# Mutating a helical minibinder against PET54

The target is PET54 from Saccharomyces cerevisiae: MKASSKAIKLVLDHLKSTGRVLGSVESGNSATISEKTASVNKQQQLQEKKPSVLQYRSYNPYLVKEDFLSILPENLYKKRGQFTNELDFQLMKVRDPKYFQFKDQYYLFFNDYNSLTEYIKLTKHSRINKIRVKMTPLAQPLPTLLTKLQRYSKNLYNAFRSSEQYFEGLNEKVDVSGEFTTNQLRSILDSVEEIENKSVLVWNIPTKLRSHDILNYFWFYNIRSSFKIYWDDEMKRNLRFISFENSHDAYRFKRNYHGLLAKELLTLSEKGDAADYSLEMDDSKILIEHLSE

The starting binder has 102 residues: SDEVRELLERARMLLYTAMQLIANAEWLADQGDYEMAIRLFNEALIILEKALDLLDQARKKAEELGDPSLAEKIRDEMKEARERLELAEERIQRAEQKLKEK

Co-folded model of the target and the binder:
């Protein structure tokens, strides 16, 4: 069964938004030699331009934007409560594109390089959780960064739709062409954030609960997609991707079930002979990671 | 090359799992549930030891294939995994001490 027409339209809208920002529209404009020369030079200049991105390496997967704002000098931090554009940045937790696992680093995306430089200066001697911060400008050129993020965005979007879309899409090429701008970057980040807000990773849901069991038991959470993305039979570990129609249900799902013993989930799900399963699953905890947190 | 990549992928997934277990065990210890914290720390130790075994296999294969820069990168990952294992062992000892004080 193919995904619903709404799901297909959502994929197409996402791809059109990304492709529109990356823009064959620019290439479609017929121009004089001067205009073509200017367009080529602009594209070359943008491709060689360093992105205004800071990298922060940390094993702590729970850092939020406030952690990076709170290390600014107090007079700037208090004025940030009324937020201005001078030090505006987007925070991204960097995840691998296949299993969406945290890669021990964060990206801070600034509007321009001067803002990035000022942030480094203002936080040079600061600490997060008693660890001296070391903010490093990302060395990757903008086209390389855009391709990497587009791969992640596509895999995440496919997982959001269905297991079939995710697995079929893992090896598809990602085409990033046209104008490489900070607006394209922001568009990708906004699209990723929208999907991440509606998605969780769940360790150790009992393997006897199939995707339809998950959908039936949790029917009032408005689950869009649920499938096992990784499993290790020897270590008895599995990882499930679950997406929701809205972010409220994703947060509520984590709040209600994170840390629950797997045998307790079987009892709550009314799956078969729950008493029989409790003896086989006595030690496993369900661990839930919300992708945006 | 494919064999090394598969070993590293599996090892890194186990490392992510162990990090999640350690974080939850630390939270449980902060809440005073030392018995469950110890259980999760011990589970993380088992997973870290398997991850180290897989990393060592990947390192040996990288050396056999003549890729010393990859082998060095794997050695760095093994060092980080050992540091996490030592942390978990320390936290178990602390939690066991706290449990006796109750």

The target site combines strand residues, including W203, Y230, R237 and L287, with loops bearing Y59, Y62, K98, Y99 and K285. The binder meets it mainly through helix 1, with further contacts from helices 2 and 3.

All structures and binding outcomes here are predictions from a modelled interface, not measurements. Each design is made from, and compared with, the best one so far, called the template.

## 1. M36E

Problem: Tag the M36E variant's predicted binding as better, worse or a tie.

Solution: Better, by far. On binder helix 2, M36 rests against target K285. Glutamate keeps that contact and adds a salt bridge, so pairing the lysine's positive charge probably explains the gain. M36E enters the template.

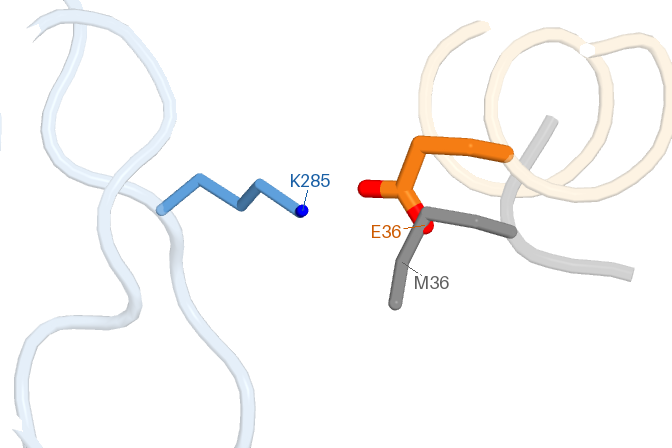
M36E beside target K285, with the old side chain gray, the new one orange and the target blue. Dashes in these pictures mark polar contacts in a single prediction; the description keeps to bonds found in a majority of the models.

## 2. R10K/E43S

Problem: Does R10K/E43S cost us anything in predicted binding?

Solution: Yes, a great deal. In the template, binder R10 forms salt bridges with target D232 and E234, and binder E43 with target R237. The mutant cannot be placed reliably. Serine lacks the charge and lysine has less reach than arginine, but neither mutation can be blamed alone. Both are dropped.

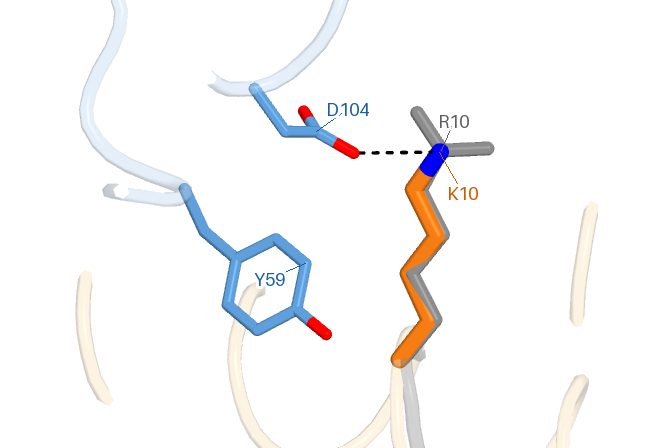
R10K with target Y59 and D104, the old binder overlaid on the new pose.

## 3. Q20W/W27E

Problem: Is Q20W/W27E expected to favour binding or disfavour it?

Solution: It favours it slightly. On helix 1, Q20 only grazes target W203 and E289, whereas W20 lies against both, plus P61 and Y62. Binder W27 has no lasting partner, while E27 hydrogen-bonds to target Y62. The large ring seems better placed at 20, though either mutation could supply the gain. Both are kept.

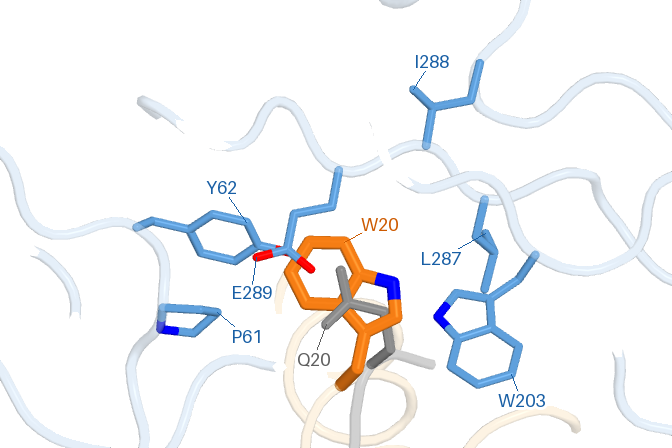
Q20W among target P61, Y62, W203 and E289.

## 4. E9Q

Problem: Does the E9Q variant rank as better, worse or a tie?

Solution: Worse, in the prediction. Glutamine still touches target K98 and Y99 from helix 1, but loses glutamate's salt bridge to K98. It apparently gives up the charge without offering extra surface in return. The template keeps E9.

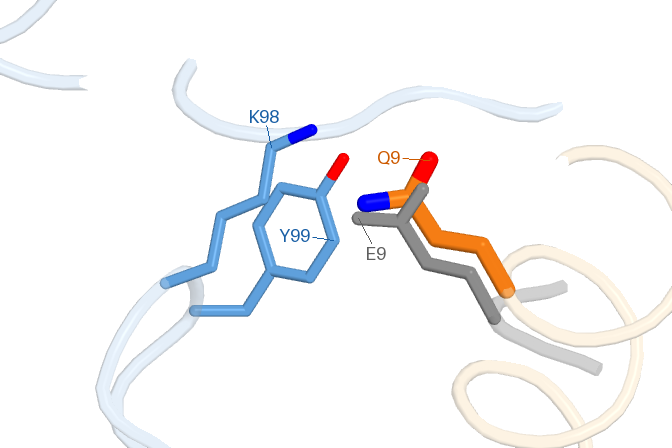
E9Q beside target K98 and Y99.

## 5. Y16M

Problem: Does Y16M cost us anything in modelled binding?

Solution: No cost; it holds about level. Binder Y16, on helix 1, contacts target Q101 and K103, while methionine contacts D96 and Q101. Binder W20 also trades target P61 and Y62 for I288 and a hydrogen bond to E289. These exchanges may cancel out, and the template stays.

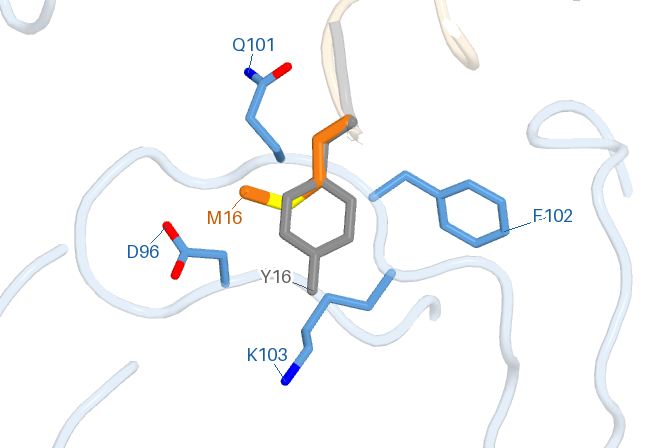
Y16M with target D96, Q101, F102 and K103.

## 6. Y16E

Problem: Does Y16E favour predicted binding or disfavour it?

Solution: It disfavours it strongly. The binder adopts another pose, where E16 forms a salt bridge with target R57 in place of tyrosine's contacts with Q101 and K103. A carboxylate may be unwelcome in the original spot, near target D96. The template keeps Y16.

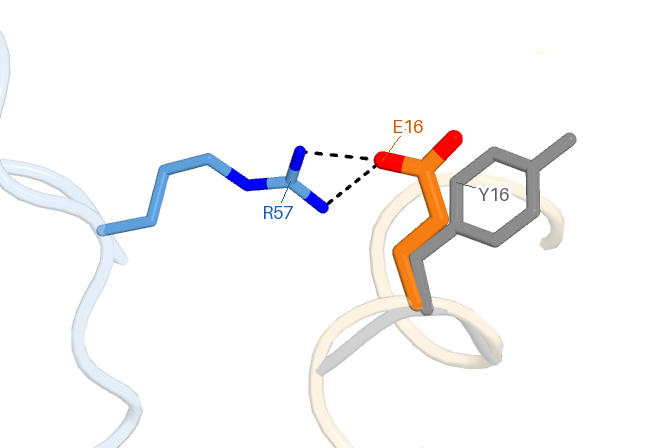
Y16E with target R57, the old binder overlaid on the new pose.

## 7. W20D/E27W

Problem: Tag W20D/E27W with one of three predictions: better, worse, tie.

Solution: Much worse, and no dependable pose emerges. The mutations remove the binder ring that covers target P61, Y62, W203 and E289, along with the glutamate that hydrogen-bonds to Y62. Aspartate might also repel target E289, but the two effects cannot be separated. Neither mutation is kept.

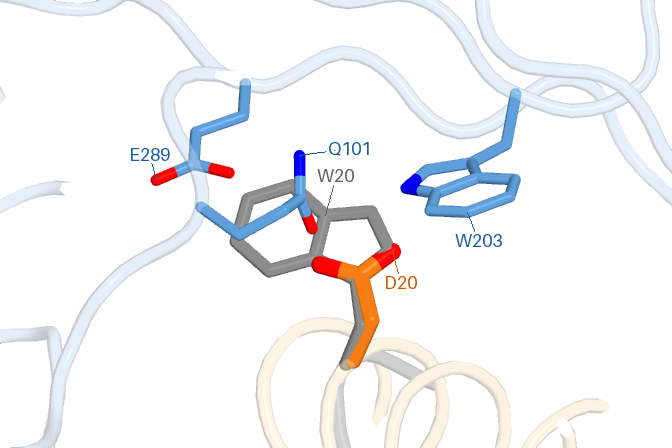
W20D with target Q101, W203 and E289, the old binder overlaid on the new pose.

## 8. Y16F

Problem: Does Y16F cost us any binding to the target?

Solution: No, it is predicted to gain binding. Phenylalanine retains tyrosine's contacts with target Q101 and K103 and adds D96. The ring seems to be the useful part, and shedding the hydroxyl may let it settle more closely. Y16F joins the template.

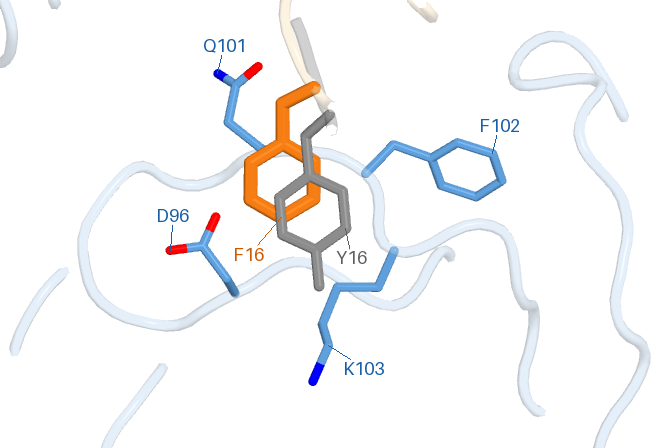
Y16F with target D96, Q101, F102 and K103.

## 9. N24Y

Problem: Does N24Y favour or disfavour binding in the model?

Solution: It disfavours it. On helix 1, N24 hydrogen-bonds to target H258 and touches L287. Tyrosine touches both but loses the bond, while binder W20 and A23 come away from target Y62. The larger side chain probably displaces its neighbours, and N24 stays.

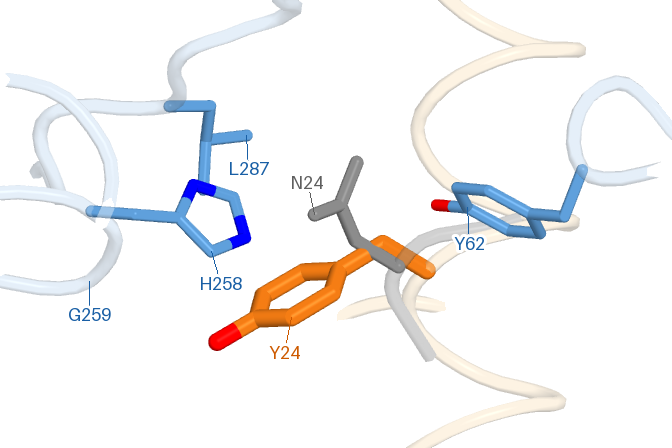
N24Y among target Y62, H258, G259 and L287.

## 10. A23I

Problem: Is the A23I variant predicted to be better, worse or tied?

Solution: Worse. Binder A23 sits against target P61 and Y62. Isoleucine keeps both and reaches target I8, but binder W20 loses P61 and Y62, and binder M19 loses target Y59. The branched side chain seems to shift helix 1, and new contacts near the target's N-terminus do not compensate. A23 stays.

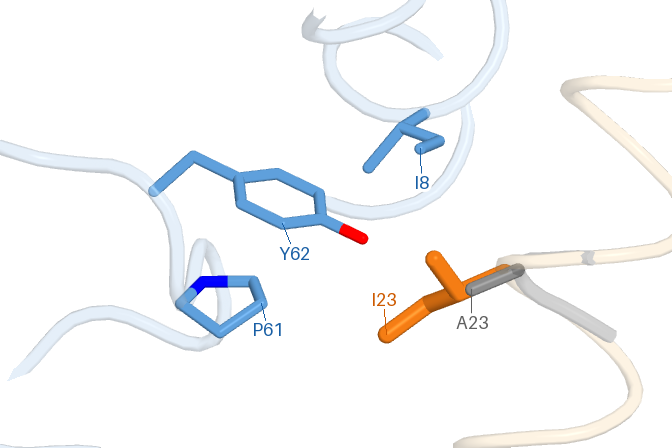
A23I with target I8, P61 and Y62, the old binder overlaid on the new pose.

## 11. E9F

Problem: Does E9F cost us anything in computed binding?

Solution: Yes, much is lost. Phenylalanine can make neither glutamate's salt bridge to target K98 nor a side-chain hydrogen bond to Y99. That may contribute, but the pose is too uncertain to show what the ring does instead. The template is unchanged.

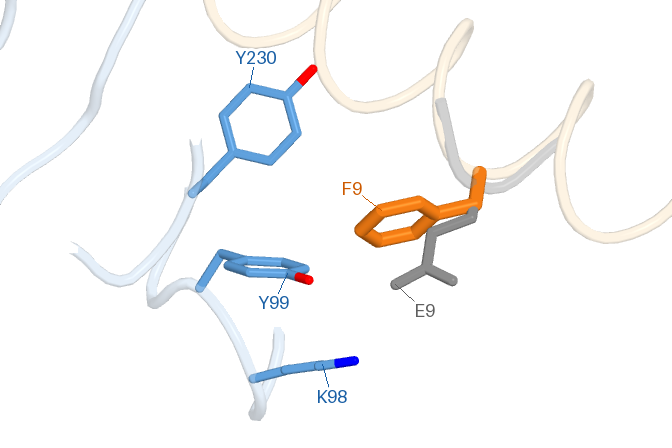
E9F with target K98, Y99 and Y230.

## 12. M13Y

Problem: Should we expect M13Y to favour binding or disfavour it?

Solution: To disfavour it, heavily. Binder M13, on helix 1, nestles among target Y99, Q101, W203 and Y230, whereas the tyrosine variant finds no convincing placement. This largely aromatic pocket may lack room or a partner for a hydroxyl. M13Y is dropped.

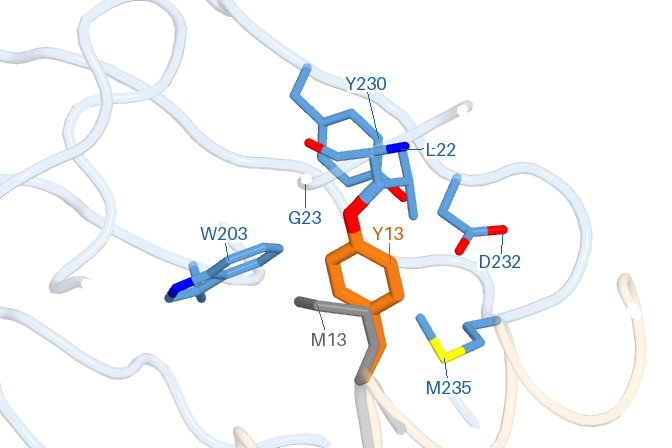
M13Y with target W203, Y230, D232 and M235, the old binder overlaid on the new pose.

## 13. M13F

Problem: Tag the M13F variant's modelled binding as better, worse or a tie.

Solution: Better. Phenylalanine keeps target Y99, Q101 and Y230, exchanges W203 for L239, and adds a backbone hydrogen bond with Q101. Binder T17 also gains a hydrogen bond to Q101. A ring evidently fits, which points to the hydroxyl as tyrosine's problem. M13F is carried forward.

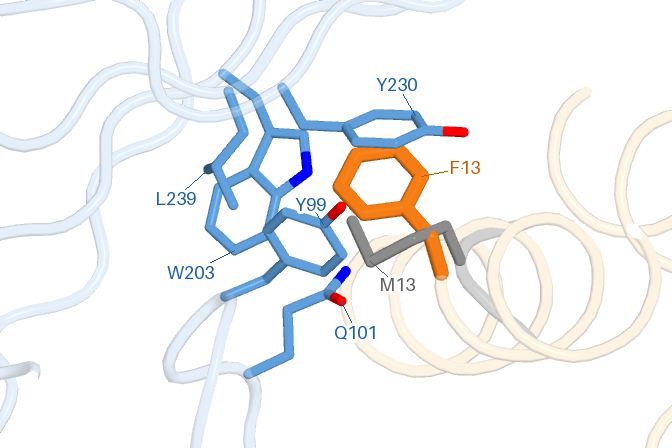
M13F among target Y99, Q101, W203, Y230 and L239.

## 14. N24W

Problem: Does N24W cost us any predicted binding?

Solution: Yes, a large amount. Like asparagine, tryptophan hydrogen-bonds to target H258 and touches L287, and it adds packing against H258 and G259. Farther along the helix, however, binder E9 loses contacts with target K98 and Y99. As with tyrosine, bulk here appears to unsettle other positions. N24 stays.

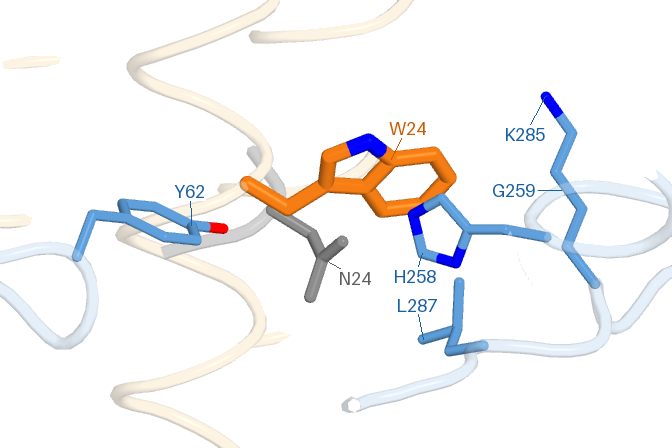
N24W among target Y62, H258, G259, K285 and L287.

## 15. I46V

Problem: Does I46V favour computed binding or disfavour it?

Solution: Neither, it seems. On helix 2, isoleucine and valine alike only brush target M235, so one methyl group probably matters little. Some helix 3 contacts rearrange around target R57 and Y59 without a clear net effect. The template keeps I46.

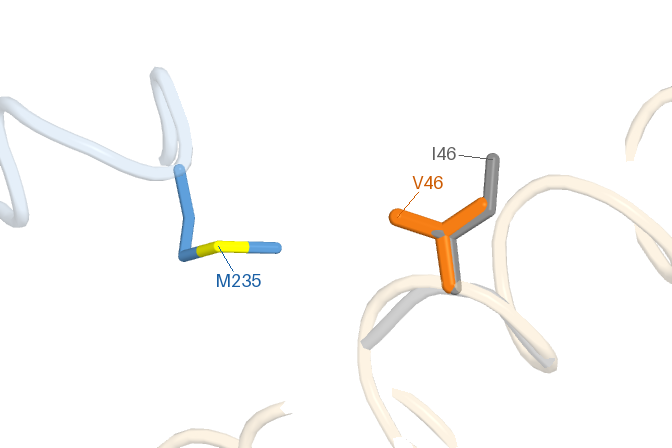
I46V beside target M235.

## 16. E9W

Problem: Which prediction fits the E9W variant: better, worse or tie?

Solution: Better, slightly. Tryptophan gives up the salt bridge to target K98 and the hydrogen bond to Y99, but spreads across the loop from D96 to Y99. Binder T17 also gains a hydrogen bond to target W203. Broad packing may repay the lost charge. The contrast with E9F could reflect ring size or the template, which now carries F13. E9W is kept.

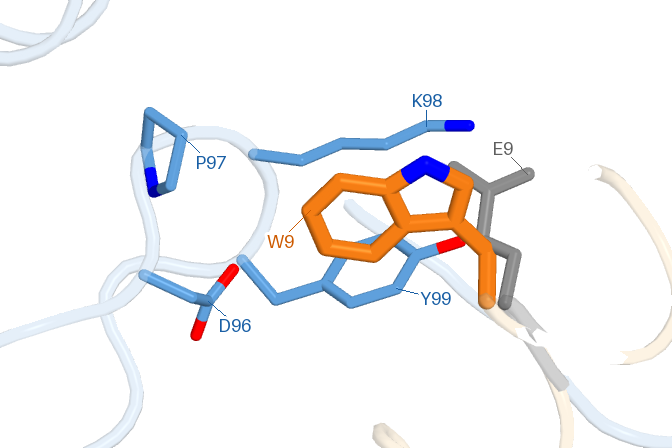
E9W with target D96, P97, K98 and Y99.

## What PET54 wants from a binder

The best design carries E9W/M13F/Y16F/Q20W/W27E/M36E and is predicted to bind far better than the start: SDEVRELLWRARFLLFTAMWLIANAEELADQGDYEEAIRLFNEALIILEKALDLLDQARKKAEELGDPSLAEKIRDEMKEARERLELAEERIQRAEQKLKEK

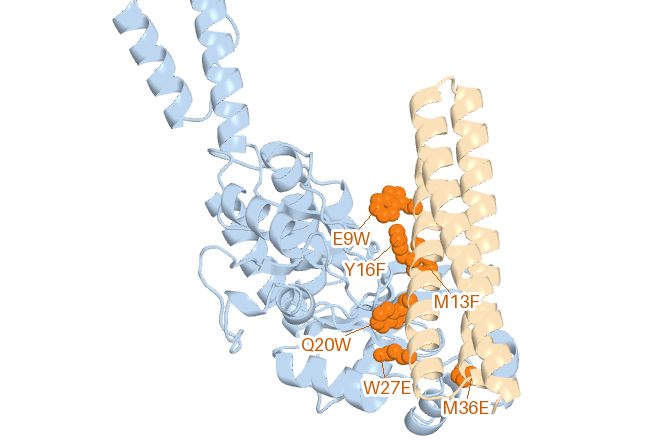
The final complex, with the target pale blue, the binder pale orange and side chains that differ from the start as orange spheres.

The predictions favour an aromatic face on binder helix 1, with phenylalanine at 13, in the pocket by target Y99 and Y230, and at 16, against target Q101 and K103. Position 9 suits glutamate or, slightly better alongside F13, tryptophan. Binder W20 and E27, tested only as a pair, engage the region around target Y62. Small residues are preferred between them: alanine at 23 and a hydrogen-bonding asparagine at 24.

Around this face, the predictions favour complementary charges. The clearest case is binder E36 opposite target K285. Binder R10 pairs with target D232 and E234, and binder E43 with target R237, though their value is tested only jointly.

The changes to avoid, on these predictions, are extra bulk at binder 23 or 24, tyrosine at 13, glutamate at 16, and removing a salt bridge without gaining packing in return.